# Reading a minibinder's interface with a SUKH-4 immunity protein

The starting design is an 84-residue helical minibinder that lays its first helix against the SUKH-4 immunity protein from an Oscillospiraceae bacterium.

Target: MYYKDIGVWVPDEEILGMKFLRHDRFFVLNFLGKPYIITAERSDSNNLLGFGSDGNVYLLETENSLKRYAADALAVFARELKLFAESDFSSENDEERRENVREFTDKIKQLDKNAFSEDDSFWSVIVEQIYDDVYRGV

Starting design: SEEEEEKLEQWLSAAAQLIYFLKAAFNNPDFRSDDTREELRELIDNVGELLDSAEEIIEELGASEEMREILERMLEIAKELRER

In silico complex, binder last:
Amino acid sequence: MYYKDIGVWVPDEEILGMKFLRHDRFFVLNFLGKPYIITAERSDSNNLLGFGSDGNVYLLETENSLKRYAADALAVFARELKLFAESDFSSENDEERRENVREFTDKIKQLDKNAFSEDDSFWSVIVEQIYDDVYRGV
Amino acid sequence: SEEEEEKLEQWLSAAAQLIYFLKAAFNNPDFRSDDTREELRELIDNVGELLDSAEEIIEELGASEEMREILERMLEIAKELRER
Repeated sequence: MYYKDIGVWVPDEEILGMKFLRHDRFFVLNFLGKPYIITAERSDSNNLLGFGSDGNVYLLETENSLKRYAADALAVFARELKLFAESDFSSENDEERRENVREFTDKIKQLDKNAFSEDDSFWSVIVEQIYDDVYRGV
Repeated sequence: SEEEEEKLEQWLSAAAQLIYFLKAAFNNPDFRSDDTREELRELIDNVGELLDSAEEIIEELGASEEMREILERMLEIAKELRER
């Protein structure tokens, strides 16, 4: 799916529960005193994905009043999701799965140096859960 | 080069994202205070200057039809917002 006004290809399929809105369904949300443009929803939660005035993409946890850094641009986040979908974390061997997590983490850092700067950022939570074999979604 | 074109496309997409944000926020009744509108206008002016610089770079390096369409639309939106 192509967001022509911002020049971004986003996945049509759901990745990590992330379901991108049609471009004509974007809306503004005032969250923690600041406006965000909401572009995606998590299918199993009240969590929303949006970008703000700083250009960053955040996962907004509306029930917890929490904001988690996801990426420094929507184009970057879309590439990161595609990279995640192309990765394999299904190995029952802990060592193999954890090595795959480390390789994925290195690739994400190349796309966005800030992706793991905080322990509670979107990707930090995801990779920790997969590393510990307890993935539940963010 | 291919790397230079990819970085330029990412830069243009990020700029278009900010312009889209400004248009949506500026038109939203909840964010129409005088202080907020002044801050948004300053951001619009700064992004407009960056877009003018990007236009020169795109002409020198060559650009896809898609990149040119994005730039033209961003310039139109920036002009519209400045007139409000």

Along binder helix 1, Glu6 pairs with target Arg79, Ser13 and Ala16 meet target Ile6, and Gln17 hydrogen-bonds to the target backbone. Binder Tyr20 and Phe21 occupy a largely hydrophobic surface around target Ile37. Further along the binder, loop residue Phe31 rests on target Asn30 and Pro35, and Arg73 in helix 3 pairs with target Asp5.

All structures and binding changes here are computed, not measured in the lab. Every change is made in the binder, on the best design so far, called the current lead.

## Trial 1

Q: Is Glu6Ile/Tyr20Ile a gain-of-affinity change?

A: No, it reduces predicted affinity. In helix 1, Glu6 forms a salt bridge with target Arg79, while Tyr20 lies against target Asp5, Ile6, His23, Phe26 and Ile37. Isoleucine offers neither a charge nor a broad ring, so either loss could matter. The variant cannot be placed reliably, leaving its contacts unknown.

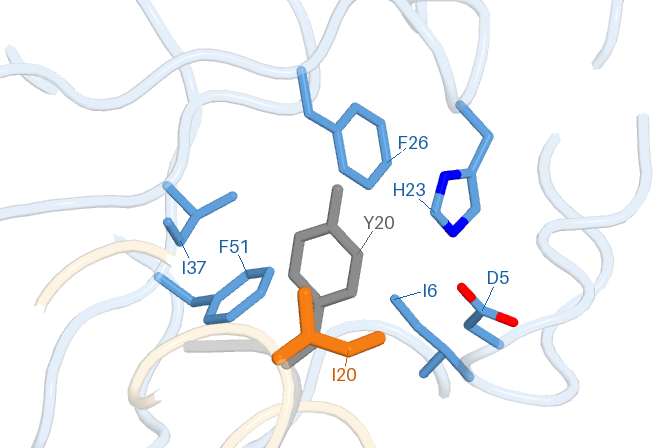
Tyr20Ile, with the old side chain gray, the new one orange, and target Asp5, Ile6, His23, Phe26, Ile37 and Phe51 blue. These views use one predicted model apiece and draw its polar contacts as dashes; the discussion ignores those that don't recur across predictions.

## Trial 2

Q: Could you tell me whether Ala24Asn/Arg73Val improves affinity for the target?

A: No, predicted affinity drops sharply. Ala24 in helix 1 grazes target Val28 and Ile37, a greasy setting that may suit polar asparagine poorly. Valine also cannot replace the salt bridge from binder Arg73 to target Asp5. No dependable complex emerges, and the two effects cannot be separated.

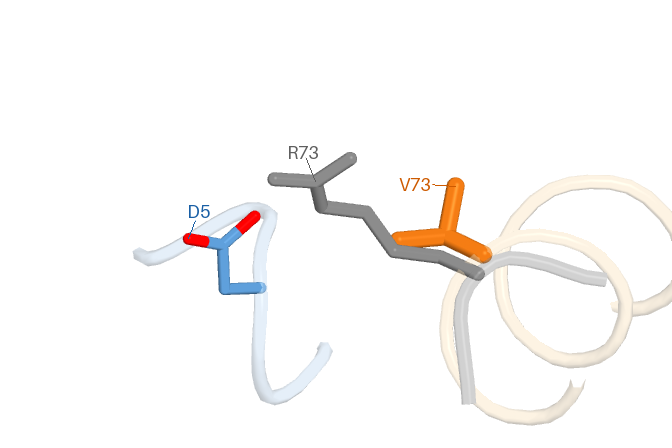
Arg73Val near target Asp5, with the variant overlaid on the earlier design's pose.

## Trial 3

Q: How would you characterise the effect of Gln17Ser/Tyr20Ile on binding?

A: Very unfavourable: modelled binding suffers badly. Binder Gln17 rests on target Phe51 and hydrogen-bonds to the backbone of target Gly55 and Leu74. Serine is probably too short to do the same, and the binder's Tyr20 ring is gone as well. Where this variant sits is uncertain.

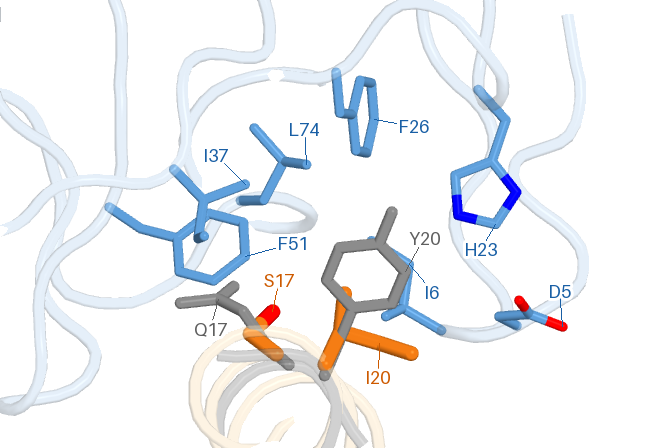
Gln17Ser/Tyr20Ile among target Ile6, His23, Phe26, Ile37, Phe51 and Leu74.

## Trial 4

Q: What happens to affinity when Glu6Tyr/Ala16Tyr is introduced?

A: Predicted affinity falls. The binder gives up its charge pairing with target Arg79, and a large ring replaces the methyl group that Ala16, in helix 1, sets against target Ile6. Crowding is plausible, though the modelled arrangement is too doubtful to show it.

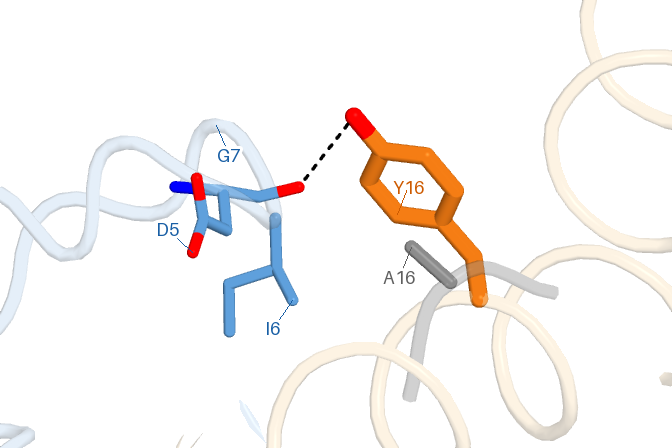
Ala16Tyr beside target Asp5, Ile6 and Gly7.

## Trial 5

Q: Relative to the current lead, is Gln17Leu/Tyr20Ile a tighter or a looser binder?

A: Much looser, by prediction. Leucine is close to glutamine in size, but its side chain cannot hydrogen-bond to target Gly55 or Leu74. Tyr20Ile again removes the binder's ring, so the blame may be shared. The variant has no trustworthy placement.

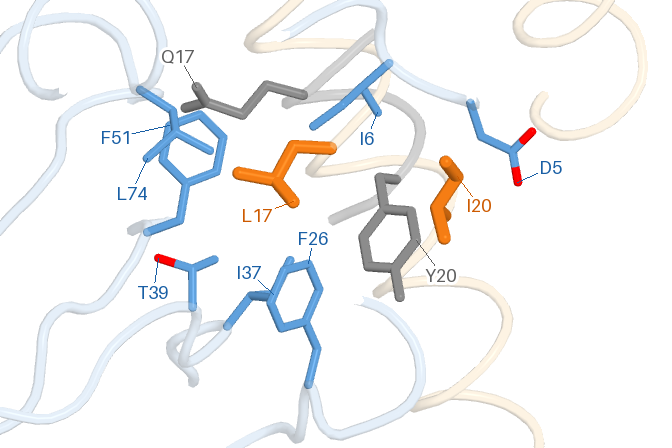
Gln17Leu/Tyr20Ile with target Ile6, Phe26, Ile37, Thr39, Phe51 and Leu74.

## Trial 6

Q: Would Gln17Ile/Ala24Phe bind more weakly than the current lead, or more strongly?

A: More weakly, the prediction suggests. Isoleucine lacks the amide that ties binder Gln17 to the target backbone. Phenylalanine might fill space near target Val28 and Ile37 or overfill it; without a reliable structure, that stays open.

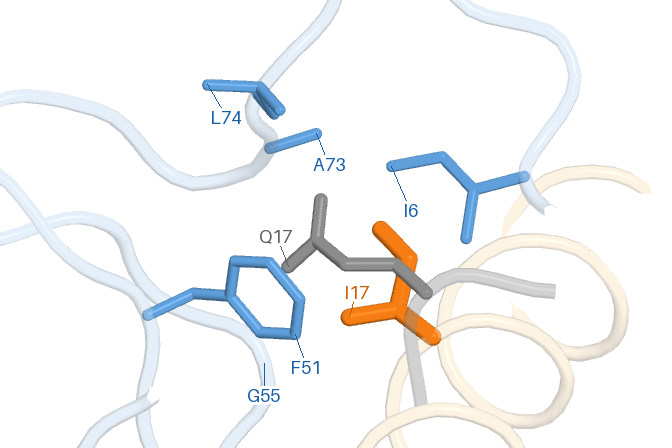
Gln17Ile near target Ile6, Phe51, Gly55, Ala73 and Leu74.

## Trial 7

Q: Does Tyr20Glu/Phe21His bring a gain in affinity?

A: No, it greatly reduces predicted affinity. Binder Phe21 covers target Pro35, Ile37, Phe51, Gly52 and Ser53, next to the patch under binder Tyr20. Glutamate and histidine are more costly to take out of water, which may be why no convincing complex forms on this largely nonpolar surface.

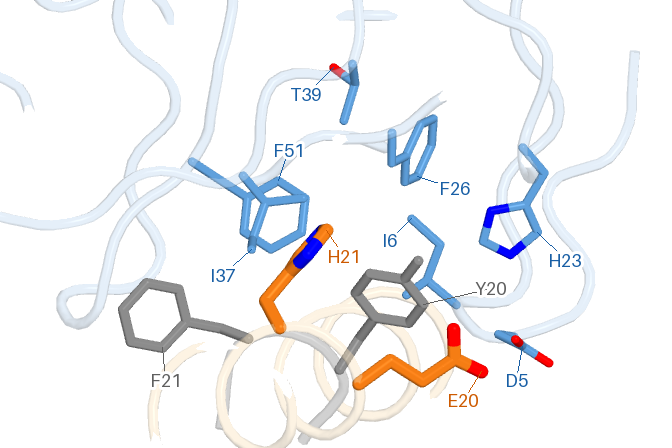
Tyr20Glu/Phe21His superimposed on the earlier design's pose, with target Ile6, His23, Phe26, Ile37 and Phe51.

## Trial 8

Q: Can you say whether Glu6Asn/Phe21Tyr improves affinity?

A: Predicted affinity is about steady. Binder Asn6 loses the salt bridge to target Arg79 and finds no lasting partner. Binder Tyr21 keeps the phenylalanine's packing and adds a hydrogen bond to the backbone of target Pro35. The effects may cancel, or both may be small. Neither change is kept.

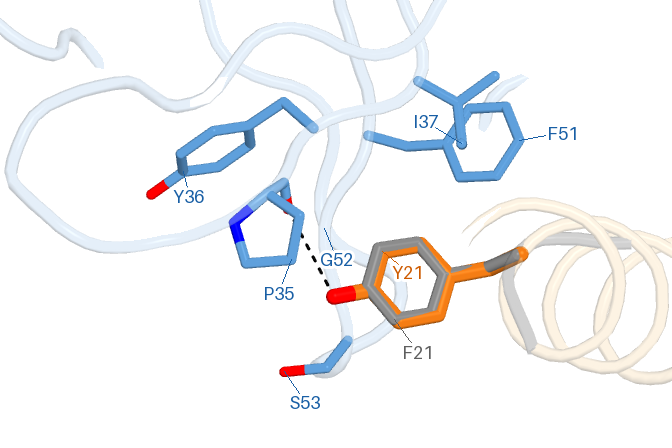
Phe21Tyr against target Pro35, Tyr36, Ile37, Phe51, Gly52 and Ser53.

## Trial 9

Q: What is the effect of Phe31Leu/Arg73Lys on binding?

A: Neutral: modelled binding is essentially unaltered. In the binder's loop, Leu31 stays on target Pro35 and trades target Asn30 for Val28. Binder Lys73 only brushes target Lys4, dropping the salt bridge to target Asp5, which therefore seems dispensable here. The starting design remains the current lead.

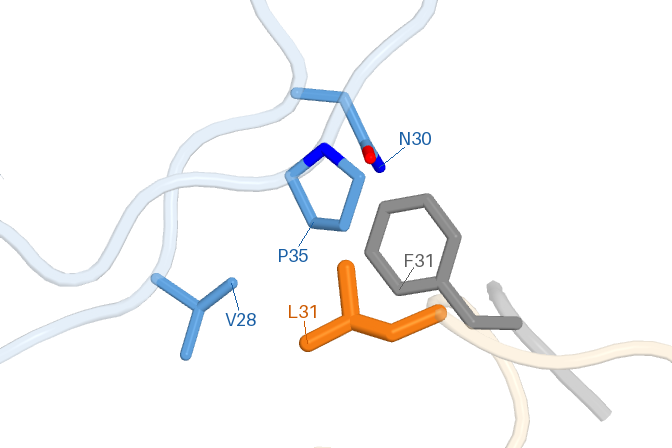
Phe31Leu beside target Val28, Asn30 and Pro35.

## Trial 10

Q: What happens to affinity when the binder carries Ser13Phe/Gln17Met?

A: Computed affinity falls steeply. Ser13 in helix 1 hydrogen-bonds to the backbone of target Ile6, as binder Gln17 does to target Gly55 and Leu74. The nonpolar replacements probably leave those backbone groups unsatisfied, although the new contacts cannot be read with confidence.

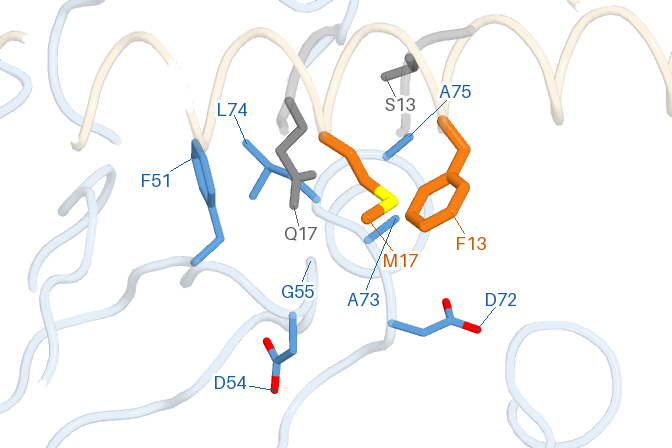
Ser13Phe/Gln17Met overlaid on the earlier design's pose, near target Phe51, Gly55, Asp72, Leu74 and Ala75.

## Trial 11

Q: Is Gln17Met/Phe21Tyr tighter or looser than the current lead?

A: It is predicted to be looser. Its position on the target is unresolved, but Phe21Tyr is tolerated in trial 8, so suspicion falls on Gln17Met. Methionine has the reach of glutamine without the amide that bonds to the target backbone.

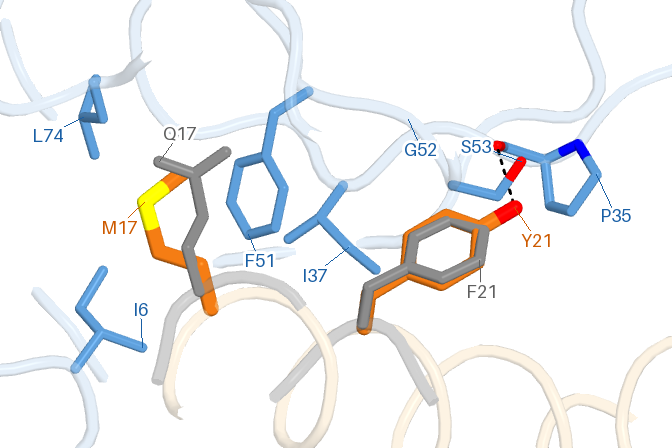
Gln17Met/Phe21Tyr with target Ile6, Pro35, Ile37, Phe51, Ser53 and Leu74.

## Trial 12

Q: Would Glu6Val/Leu18Gly be a weaker binder than the current lead, or a stronger one?

A: Stronger, according to the prediction. Binder Val6 merely skims target Arg79. Leu18 in helix 1 lightly touches target Gly52, Ser53 and Gly55, whereas glycine makes no persistent contact. Elsewhere, Glu39 in binder helix 2 gains a salt bridge to target Lys34 and a hydrogen bond to target Ser53. Target Ile6 now meets binder Gln17 instead of Tyr20, and binder Phe31 leaves target Asn30.

Removing bulk may let the binder settle differently, but neither change can be credited alone. Both are carried forward.

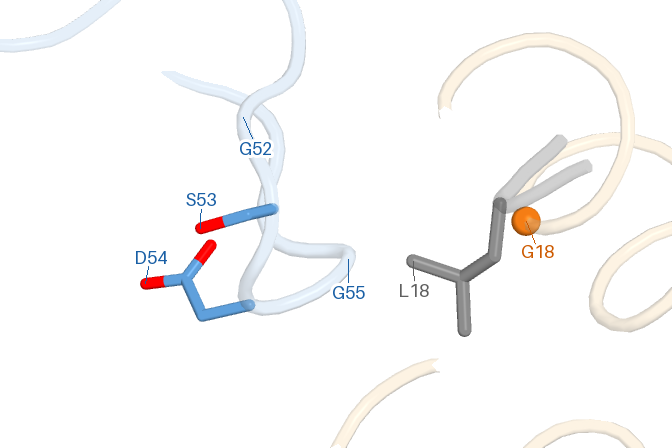
Leu18Gly next to target Gly52, Ser53, Asp54 and Gly55.

## Trial 13

Q: Is Phe21Glu/Glu39Asp a gain-of-affinity change?

A: No, predicted affinity is far lower. Glutamate puts a charge where the binder's ring covers target Pro35, Ile37 and Phe51. The shorter aspartate in helix 2 may also fall short of target Lys34 and Ser53. Both are inferences, as the variant docks without confidence.

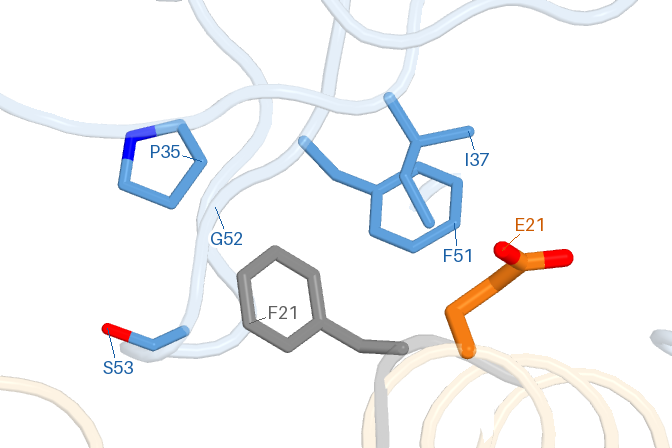
Phe21Glu placed on the earlier design's pose, with target Pro35, Ile37, Phe51, Gly52 and Ser53.

## Trial 14

Q: Would you tell me whether Gln17Asn/Phe21Lys improves affinity?

A: No, expected affinity drops a long way. Asparagine keeps the amide but is a carbon shorter, perhaps too short for the backbone of target Gly55 and Leu74. Lysine brings a charge to the nonpolar patch around target Ile37. No clear binding arrangement is found.

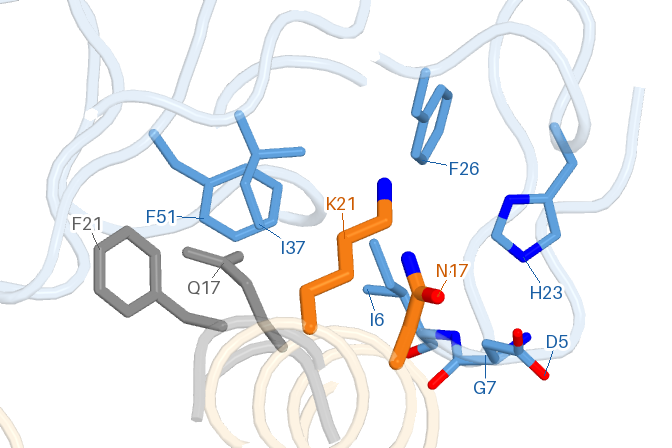
Gln17Asn/Phe21Lys superimposed on the earlier design's pose, near target Ile6, His23, Phe26, Ile37 and Phe51.

## Trial 15

Q: How would you describe the effect of Phe31Tyr/Leu43Phe on binding?

A: Strongly unfavourable: predicted binding suffers greatly. In the current lead, Phe31 sits on target Val28 and Pro35, and Leu43 in helix 2 leans on target Ser53. Both replacements are larger and might crowd this edge of the interface, but the structure is too uncertain to tell.

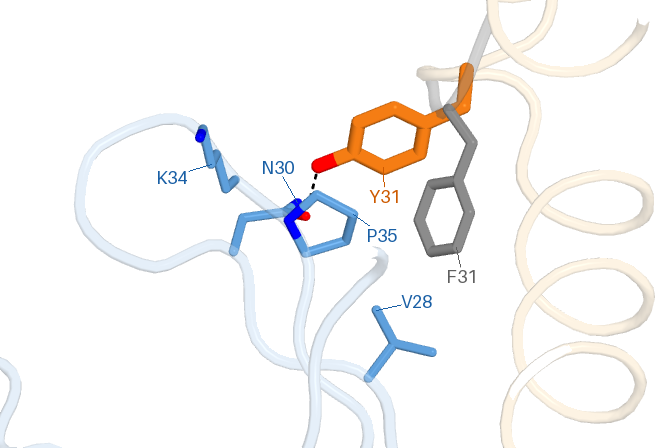
Phe31Tyr beside target Val28, Asn30, Lys34 and Pro35.

## Trial 16

Q: What does introducing Tyr20Phe/Phe31Asn do to affinity?

A: Modelled affinity falls sharply. Binder Tyr20, lying against target Asp5, His23, Phe26 and Ile37, loses a hydroxyl that may suit the polar members of that group. Asparagine is also likely a poor cover for target Val28 and Pro35. With no reliable complex, either change could be responsible.

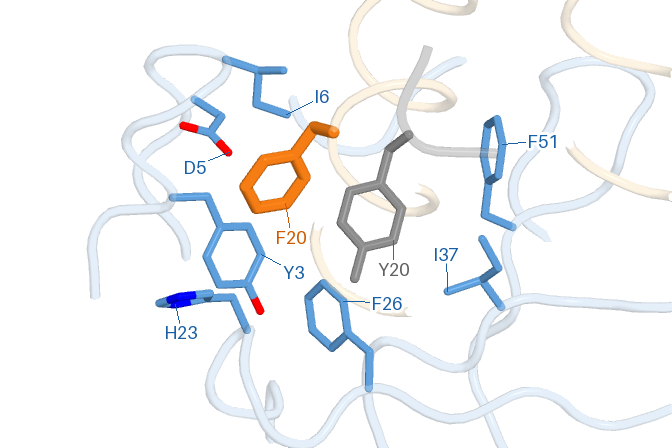
Tyr20Phe among target Tyr3, Asp5, Ile6, His23, Phe26, Ile37 and Phe51.

## Trial 17

Q: Compared with the current lead, is Ala16Gly/Phe21Tyr tighter or looser?

A: Tighter, as modelled. The local contacts do not explain it: binder Gly16 only grazes target Asp5 and Ile6, where alanine rests on the latter, and binder Tyr21 keeps target Pro35, Gly52 and Ser53 but leaves Ile37 and Phe51.

Earlier in helix 1, Glu9 gains a salt bridge to target Arg79, and binder Gln10 hydrogen-bonds to target Asp72 and touches target Val76. Binder Ser13 and Gln17 lose their links to target Ile6, and binder Glu39 its bond to target Ser53. The pair may shift the helix, and both changes are carried forward.

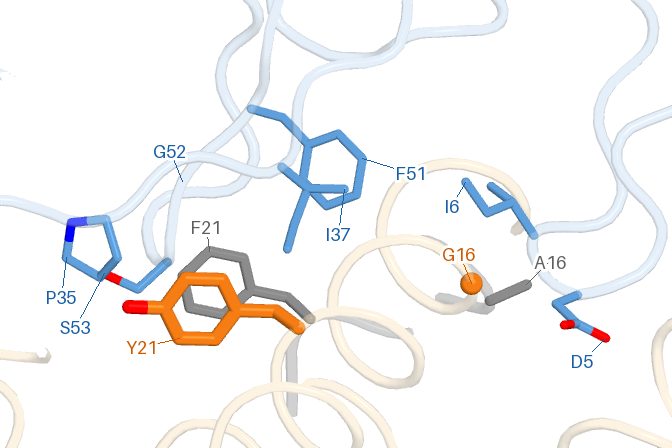
Ala16Gly/Phe21Tyr with target Asp5, Ile6, Pro35, Ile37, Phe51, Gly52 and Ser53.

## Trial 18

Q: Would Glu9Ala/Phe31Met bind more weakly than the current lead, or more strongly?

A: More weakly, by prediction. Binder Met31 retains the contacts with target Val28 and Pro35, but binder Ala9 cannot pair with target Arg79. Binder Gln10 also lets go of target Asp72 and Val76, and binder Ser13 loses a hydrogen bond to the backbone of target Leu74.

Binder Tyr21 gains a backbone bond to target Pro35 and contact with target Ile37 and Phe51, apparently too little to compensate. The losses point toward Glu9Ala, though it is not tested alone.

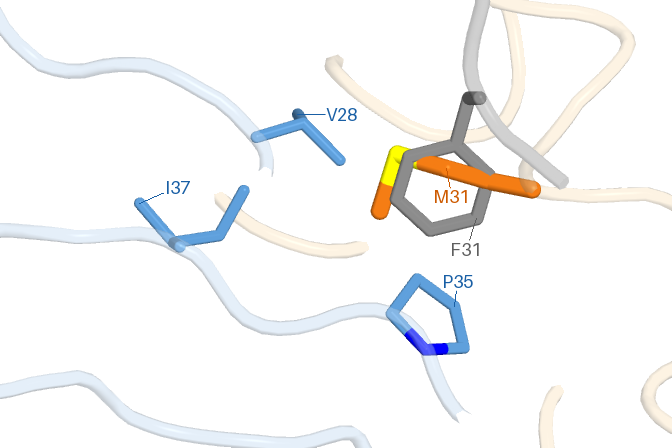
Phe31Met near target Val28, Pro35 and Ile37.

## Trial 19

Q: Is Ala14Gln/Met74Phe a gain-of-affinity change?

A: Yes, predicted affinity improves. In helix 1, Ala14 scarcely reaches target Ala73, while the longer glutamine hydrogen-bonds to the backbone of target Asp72. In helix 3, Met74 only brushes target Ile6 and Gly7, while phenylalanine settles against target Asp5 and Ile6. Binder Ile70 also comes to rest on target Gly7. Either change may help by firming up a marginal contact, and both are kept.

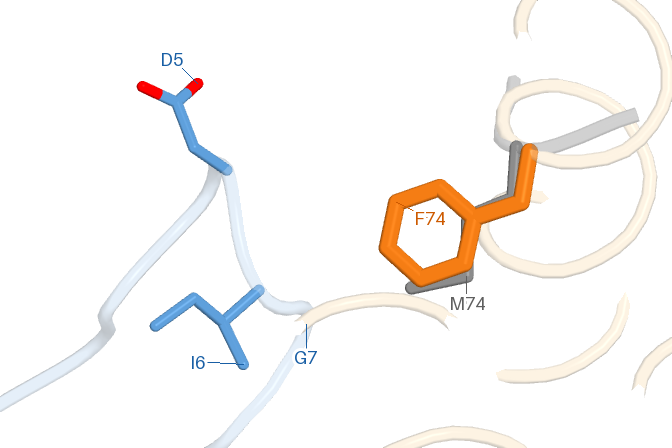
Met74Phe against target Asp5, Ile6 and Gly7.

## The resulting design

The best design carries Glu6Val/Ala14Gln/Ala16Gly/Leu18Gly/Phe21Tyr/Met74Phe. It is predicted to bind far better than the starting design, with a confidently modelled interface.

Final design: SEEEEVKLEQWLSQAGQGIYYLKAAFNNPDFRSDDTREELRELIDNVGELLDSAEEIIEELGASEEMREILERFLEIAKELRER

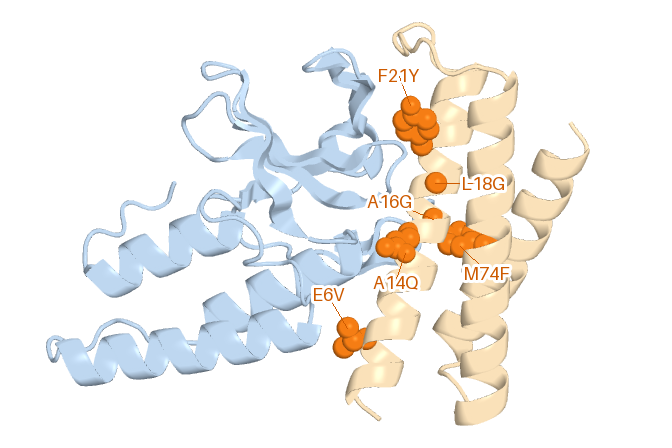
The whole final complex, with the target pale blue, the binder pale orange, and side chains that differ from the start as orange spheres.

## What this target wants from a binder

Because the changes come in pairs, preferences at single positions are inferences. The predictions favour a binder helix centred on Gln17, whose amide reaches the backbone of target Gly55 and Leu74, with Tyr20 and a tyrosine or phenylalanine at position 21 covering the surface around target Phe26, Pro35 and Phe51. Binder position 31 appears to suit a nonpolar side chain, such as phenylalanine or leucine, on target Val28 and Pro35.

Around that core, the favoured design sets binder Glu9 against target Arg79, binder Gln10 and Gln14 against target Asp72, and binder Ser13 on the backbone of target Leu74 and Ala75. Binder Val6 meets target Arg79 and Leu111, and binder Phe74 covers target Asp5 and Ile6. Glycines at binder positions 16 and 18 may give the helix room to settle, despite glycine's usual cost to helix stability.

The predictions argue against replacing binder Gln17 or Tyr20, putting a charge at position 20 or 21, adding bulk at 13, 16, 24 or 43, or making position 31 more polar.